One leucine, ringed by side chains from two binder helices, stood out in the site on the target, an Arm DNA-binding domain-containing protein from Sphingobacteriaceae. The structures and binding effects described here were computed, not measured, and may be mistaken.

Target sequence: MMKTNFSLLFYLKKQKNYIRGNTPIYMRITVDGKRAEIATSRDCNPSRWSKRSSRLIGTKEDVKMLNSYLDQLQSSVYQAHQELVNFGIGITSEAIKCRYLGKMDGSHTLQEIISPFLIKIKVP

Starting minibinder, 88 residues: NEEIKQLIENLKQIARAIAFLFFLFGEKKRRWRKEVKRDGGITKKSRKKLRALIKDFINVKRQLQKRQKEVRKALIKEMKKAIKEANQ

Co-folded model of the target and the binder:
């Protein structure tokens, strides 16, 4: 079974003119050097963020709840990745993102989820 | 023959996509059932959603089966070509 270079990173996405205040937390899916980004719908003060752990610092309840939420998102992304692996579907950062988003909100049609795989399979 | 190898791989990928389609359809049906239970029964809205889901499934299944037929036809053509060239 071929291993891909799949990784997931949580990071703060600061705006170009950032001065102070809360910054949105994003996650980035990387497969074979290609990236896809997803908003987590959460933010935090950068002073409470650890780049090393990709999580918030501290033991207060609000920190624990937010880190637990990020853990849940990570689990969902890994699950989306595992589903694609299980079905032998070609793994790209966009495929994982698309499957993850479909799992989270259920709004993607079957056409939307399957169409990228049809496009990849060309008839000569 | 590289053309034949690629066509065989394409057939495998289509079969996998069909299996994935059935898995996704099952997931969406389960999600629909949970919505109906939360609503206290089937509504006009939830009935419309189910009809749309079934139409979506049929359309995608047909597209995959059409592509499968096209790739199979191309594979047979390439195999016949390779046999003819080997006999010359």
């Amino acid at each position: 079974m071929m291993k891909t270079n799949f990784s997931l990173l949580f990071y703060l996405k600061k705006q170009k003119n950032y001065i102070r205040g809360n910054t949105p937390i994003y996650m980035r899916i990387t497969v074979d050097g290609k990236r896809a980004e997803i908003a987590t719908s959460r933010d935090c003060n950068p002073s409470r963020w650890s780049k090393r752990s990709s999580r918030l610092i501290g033991t207060k309840e609000d920190v624990k709840m937010l880190n637990s939420y990020l853990d849940q998102l990570q689990s969902s992304v890994y699950q989306a990745h595992q589903e694609l692996v299980n079905f032998g579907i070609g793994i790209t950062s966009e495929a994982i993102k698309c499957r993850y988003l479909g799992k989270m909100d259920g709004s993607h049609t079957l056409q939307e989820i399957i169409s990228p795989f049809l496009i990849k399979i060309k008839v000569p | 023959n590289e053309e034949i190898k690629q066509l065989i791989e394409n057939l495998k990928q289509i079969a996998r996509a069909i299996a994935f389609l059935f898995f996704l359809f099952g997931e969406k049906k389960r999600r629909w059932r949970k919505e109906v239970k939360r609503d206290g029964g089937i509504t006009k809205k939830s009935r419309k959603k189910l009809r749309a889901l079934i139409k979506d499934f049929i359309n995608v299944k047909r597209q995959l089966q059409k592509r499968q037929k096209e790739v199979r036809k191309a594979l047979i053509k390439e195999m016949k070509k390779a046999i003819k060239e080997a006999n010359q």

That leucine, target L110, lay on a hydrophobic stretch with I113, I114, F117 and L118. Binder helix 1 ran along this stretch and also reached target L84, F87, I89 and the charged E83 and R99, while helix 2 followed the stretch toward V123. Every replacement was made in the binder, and each mutant was compared with the baseline, the best design up to that point.

The first mutant was I14Y/L24Y/Q63N. In helix 1, I14 had rested on target I121 and L24 on R99, L110 and I113; in helix 2, Q63 had hydrogen-bonded to Q111 and touched L118. The predicted interface was far worse than the baseline's. No reliable bound arrangement emerged. Two bulky rings may have crowded the helix 1 face, but the replacements could not be judged separately.

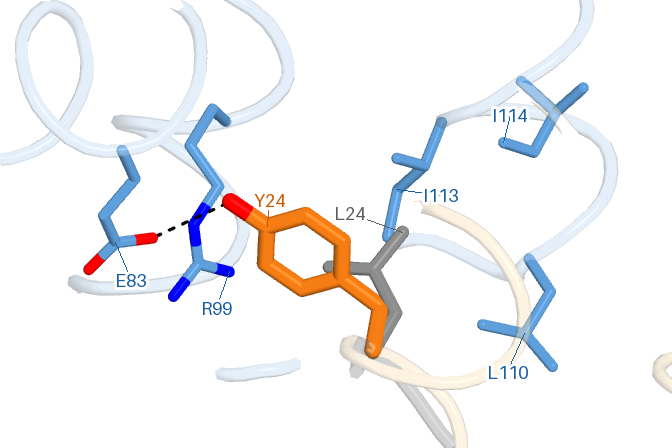
L24->Y near target R99, L110 and I113, with the old side chain gray, the new one orange and target residues blue. In every panel, a dashed line is a polar contact in that particular model; only those that persist from model to model count as bonds in the text.

D56->T/R67->K/E70->H altered helix 2. D56 had hydrogen-bonded to the target backbone at L110 and Q111, R67 had done so at L118 and I121, and E70 had touched V123. This sequence was predicted to bind with about unchanged tightness. T56 only packed against L110, K67 kept the I121 bond, and H70 scarcely reached V123, suggesting that the lost bonds were dispensable in this combination.

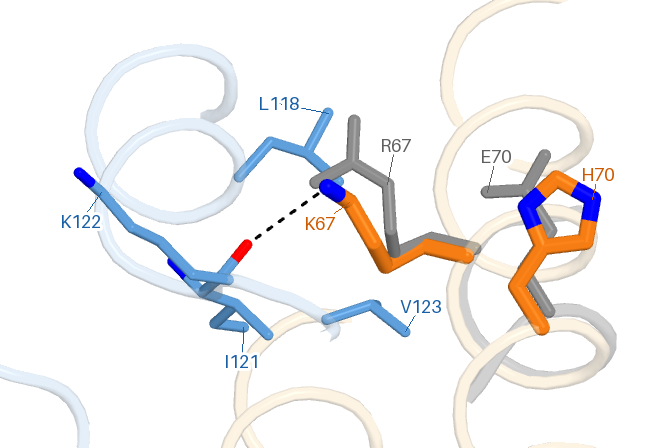
R67->K and E70->H beside target L118, I121 and V123.

N10->Y replaced a helix 1 residue that lay against target I121 and bonded to the K122 backbone. The mutant was modelled as an equally effective binder. Tyrosine kept the I121 contact, but the hydrogen bond vanished, as did the contact of binder L7 with target P124. Neither appeared essential.

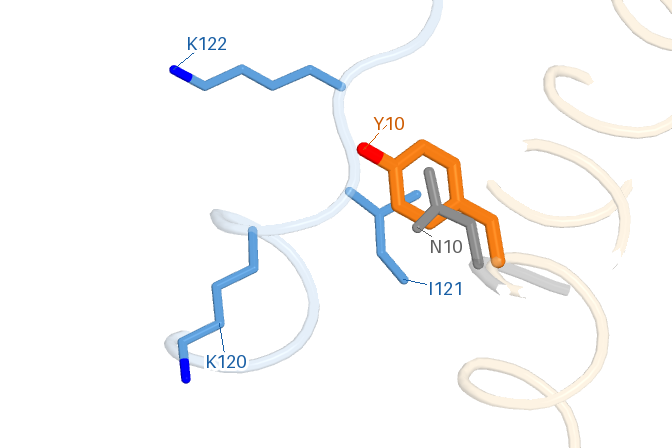
N10->Y beside target I121 and K122.

L53->I/D56->E/E70->F changed two helix 2 neighbours of target L110 and the residue touching V123. The variant was predicted to bind worse. I53 drew away from L110, and binder L24 lost contact with it too. E56 added a hydrogen bond to T109, and F70 reached P124. Thinner packing around L110 may have outweighed these additions, although no single cause was isolated.

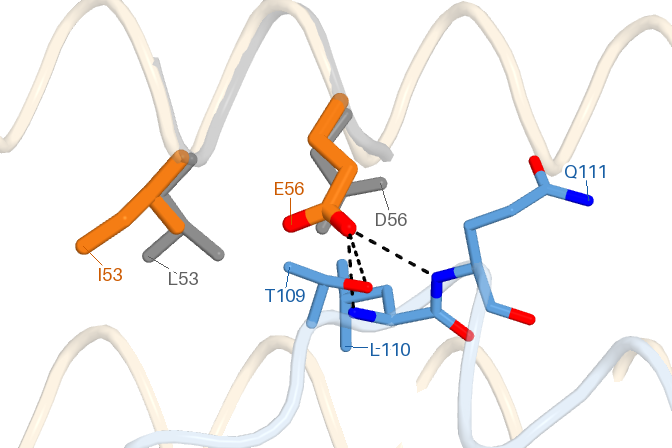
D56->E and L53->I around target T109, L110 and Q111.

L53->V shortened one of the side chains resting on target L110. The computed interface was about equal to the baseline's. Valine hardly touched L110, so losing this contact alone seemed to cost little, and it probably did not explain the preceding result by itself.

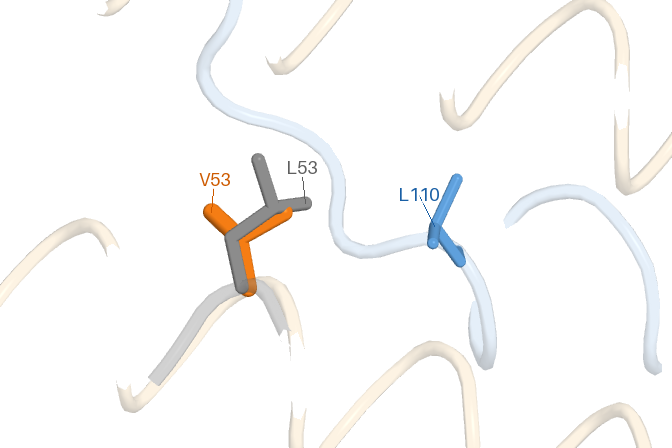
L53->V next to target L110.

L7->A trimmed a helix 1 residue that had leaned on target P124. The sequence was expected to bind about as tightly as the baseline. Alanine only grazed P124, while binder A74 came into contact with it. This edge of the site apparently needed no large side chain at position 7.

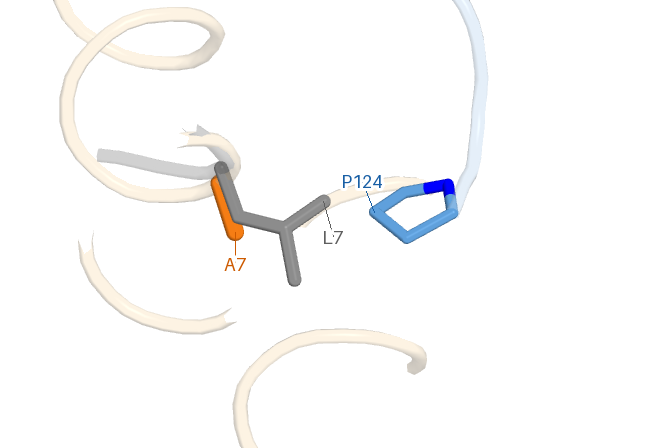
L7->A next to target P124.

E27->M/L53->A/Q63->Y replaced a helix 1 glutamate that paired with target R99 near the like-charged E83, together with the L110 contact at 53 and the Q111 bond at 63. The mutant was predicted to be a far weaker binder. The salt bridge and Q111 bond disappeared, and A53 scarcely met L110. Y63 lay on L118, while binder R67 lost its hold on that residue and binder L64 left I114. The ring may have displaced helix 2, though the lost charge pair could also have mattered.

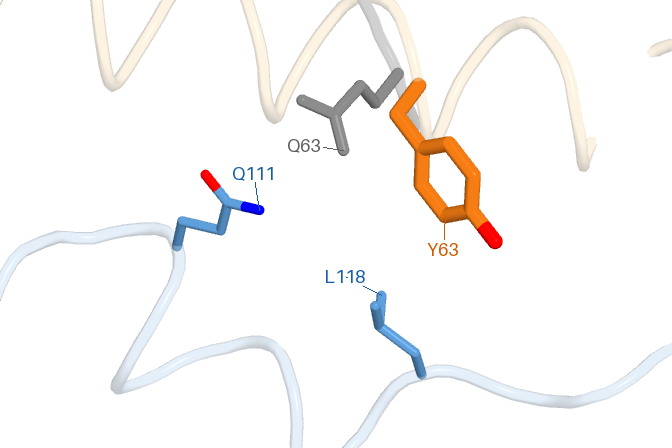
Q63->Y beside target Q111 and L118.

K28->Y changed a helix 1 lysine that bonded to the target H108 backbone and touched L110. The variant bound about as well in the prediction. Tyrosine preserved both interactions and added I113, while binder R31 slipped off G106. Another long side chain with a hydrogen-bonding tip could evidently do the same job.

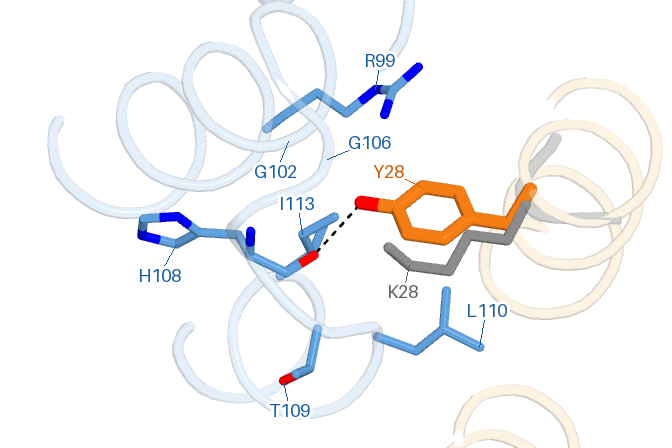
K28->Y among target H108, L110 and I113.

F23->Y added a hydroxyl to a helix 1 ring lying against target E83 and F87. The modelled interface was likely equal to the baseline's. The ring kept its packing and gained a hydrogen bond to E83, which may merely have replaced bonds to water.

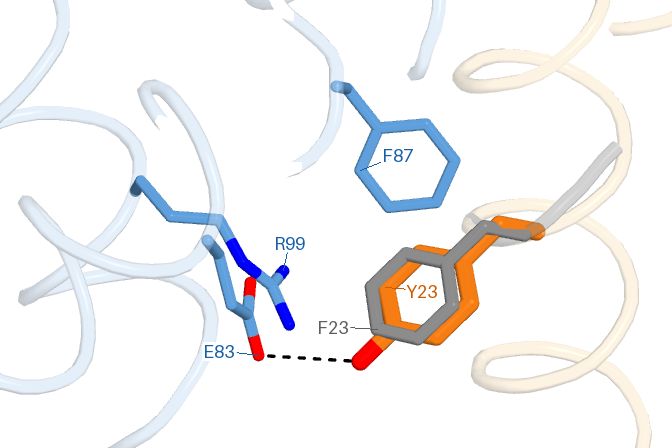
F23->Y beside target E83 and F87.

L24->E put a charge where leucine had contacted target R99, L110 and I113. This sequence was predicted to bind far more loosely. Glutamate formed a salt bridge with R99 but lost L110, and binder A19 and F23 lost contacts with F87 and E83, respectively. The ion pair probably could not repay the cost of stripping water from a carboxylate in these largely nonpolar surroundings.

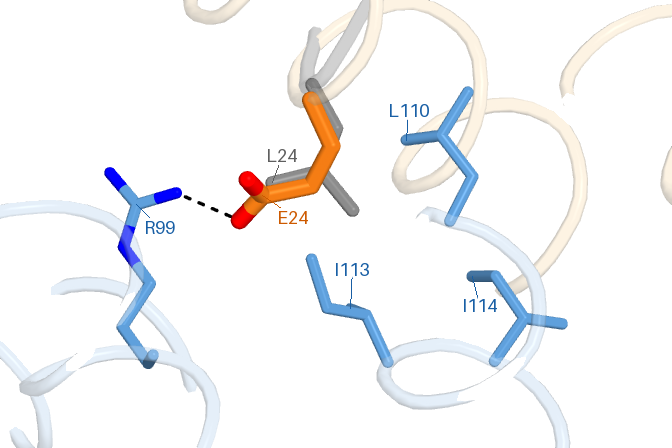
L24->E among target R99, L110 and I113.

F20->L/R67->M/E70->F replaced a helix 1 ring set among target L84, F87, I89 and F117, along with the backbone-bonding arginine and the V123 contact in helix 2. The mutant was computed to be a far weaker binder. L20 gained I114 but no longer reached L84, M67 made neither backbone bond, and F70 moved to P124. A less well filled hydrophobic patch was one plausible cause, inseparable here from the helix 2 changes.

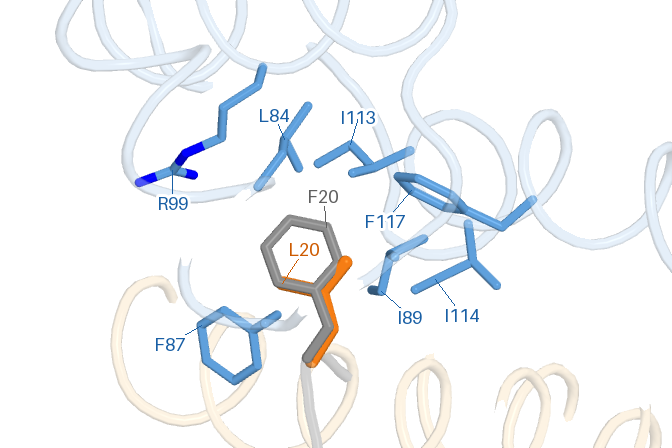
F20->L among target L84, F87, I89, I114 and F117.

R16->S shortened a helix 1 side chain that had lain across target F87 and G88. The variant was predicted to bind about as well. Serine hydrogen-bonded to the F87 backbone, suggesting that this position required neither length nor charge.

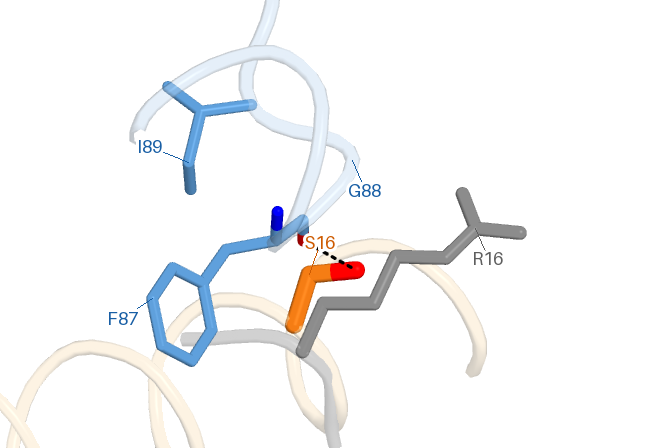
R16->S beside target F87 and G88.

F23->Y/D56->E/N59->S changed the ring on target E83 and F87, the aspartate bonded to the L110 and Q111 backbone, and a helix 2 residue without a stable contact. The predicted interface matched the baseline's. Y23 bonded to E83 and E56 to T109, while S59 made no lasting contact. Binder L24 again left L110, so neither that loss nor D56->E appeared sufficient to explain the L53->I/D56->E/E70->F result.

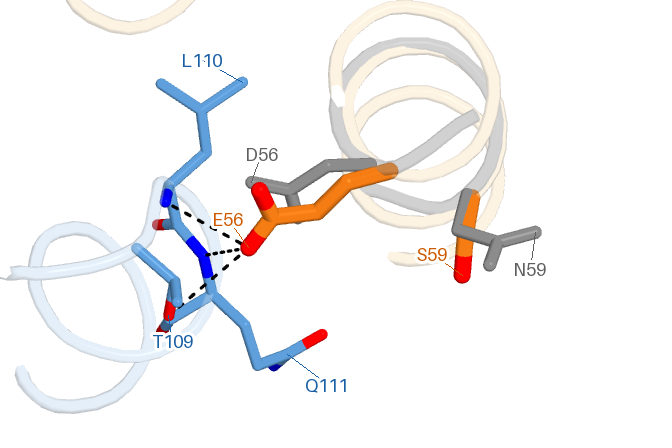
D56->E and N59->S near target T109, L110 and Q111.

F57->W enlarged a helix 2 ring resting on target L110. The sequence was modelled as binding with similar tightness. Tryptophan still touched only L110, so its extra surface apparently found nothing more to cover.

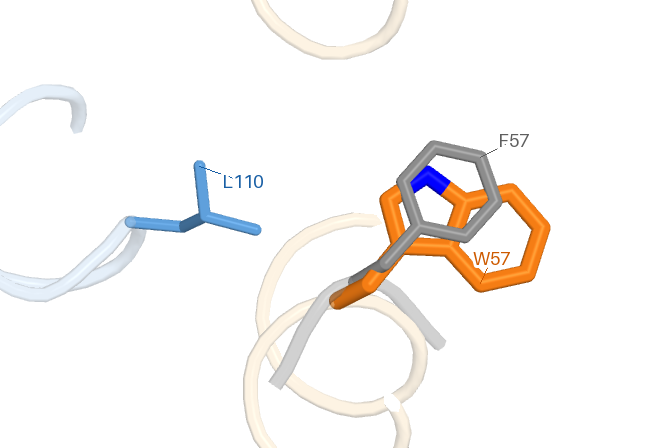
F57->W against target L110.

A17->L lengthened a helix 1 residue that had barely reached target I89 and I114. The mutant was predicted to be a stronger binder and became the baseline. Leucine packed against I89 and F117, probably filling hydrophobic space that alanine had left open. Elsewhere, binder N59 gained a bond to Q111 and binder Q63 left L118.

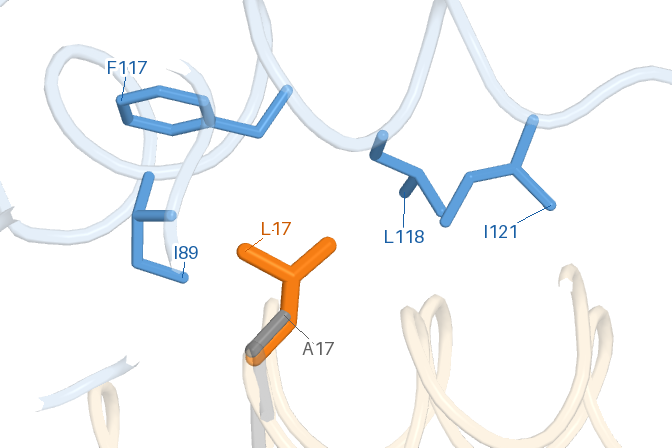
A17->L among target I89, F117 and L118.

R16->K/F23->Y/Q63->K was made on this L17 baseline, in which R16 touched target G88, F23 lay on E83 and F87, and Q63 bonded to Q111. The variant was expected to bind about as well. K16 stayed on G88 and Y23 bonded to E83, while binder E27 gained a salt bridge with K103. Both K63 and binder N59 lacked bonds to Q111, which therefore seemed dispensable here.

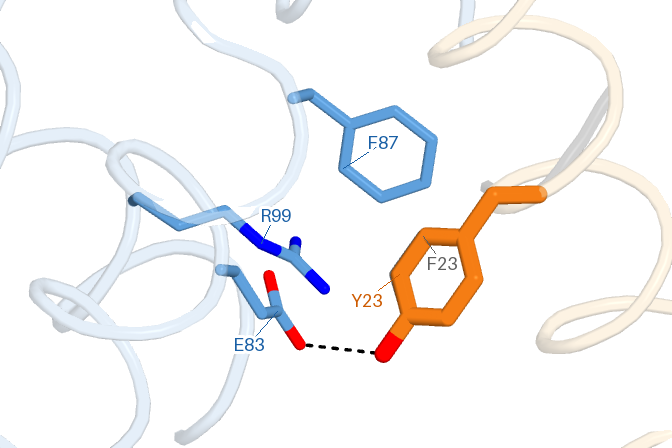
F23->Y near target E83, F87 and R99.

F20->Y/L24->V/L64->M changed three hydrophobic contacts: F20 on target L84, F87 and I89, L24 on R99, L110 and I113, and helix 2 residue L64 on I114 and L118. The predicted interface was better, and this mutant became the baseline. Y20 extended to I113 and I114, V24 touched only L110, and M64 kept its predecessor's partners. Binder L17 also reached L118, and binder E27 no longer sat close to E83. The smaller valine may have made room for the tyrosine, but the gain could be credited only to the set.

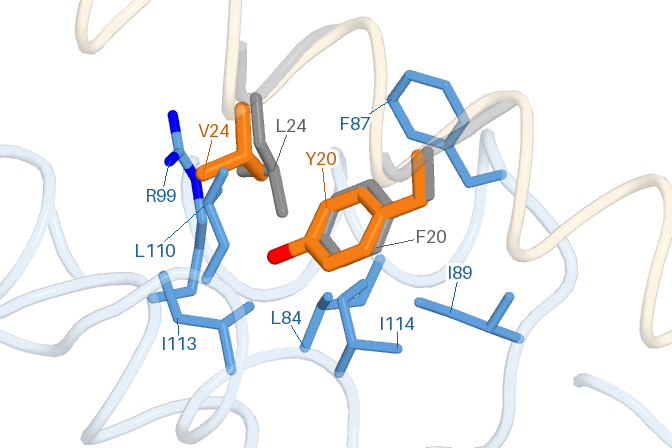
F20->Y and L24->V among target L84, F87, I89, L110, I113 and I114.

L17->R/Y20->E/K28->A replaced the leucine and tyrosine covering the target surface around I89 and I114, and the lysine bonded to the G106 and H108 backbone. This sequence was predicted to bind far more loosely. No dependable complex was obtained. Two charges in the hydrophobic centre were the likely cause, although alanine also could not have made the lysine's bonds.

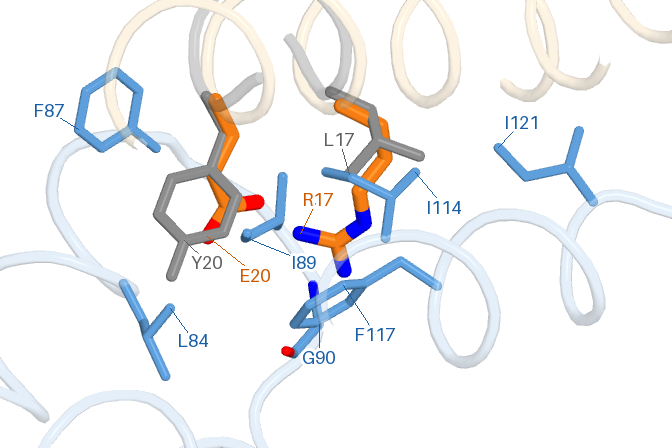
Y20->E and L17->R, laid onto the baseline's pose, near target L84, F87, I89, I114 and F117.

The best design overall carried A17->L/F20->Y/L24->V/L64->M. Its interface was modelled with confidence, and it was predicted to bind far better than the starting design.

Final sequence: NEEIKQLIENLKQIARLIAYLFFVFGEKKRRWRKEVKRDGGITKKSRKKLRALIKDFINVKRQMQKRQKEVRKALIKEMKKAIKEANQ

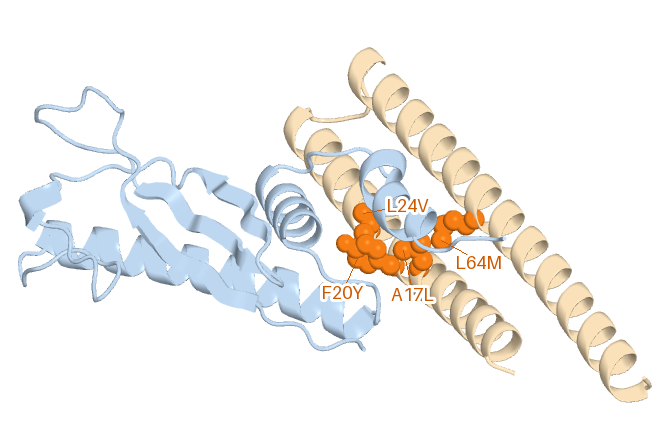
The final complex, with the target pale blue, the binder pale orange and side chains that differ from the start as orange spheres.

The predictions favored close, uncharged packing on the target surface formed by L84, F87, I89, L110, I113, I114, F117 and L118. The clearest preference was for leucine over alanine at binder position 17. An aromatic ring at 20, a modest aliphatic side chain at 24 and a flexible hydrophobe at 64 were favored together. Binder L21, F25, F57 and V60 completed the packing around target L110, although only 57 was varied and it accepted tryptophan.

Around this centre, the final design kept binder E27 paired with target R99, and K28, R31, D56 and R67 bonded to the target backbone. Positions 7, 10, 16, 23, 28 and 53 each tolerated a single replacement, and extra hydrogen bonds at 23 and 56 brought no predicted gain. The predictions argued most directly against a negative charge at 24, even one able to pair with R99. On the weaker evidence of combined replacements, they also disfavored charges at 17 and 20, loss of the ring at 20, and bulky rings at 14, 24, 63 and 70.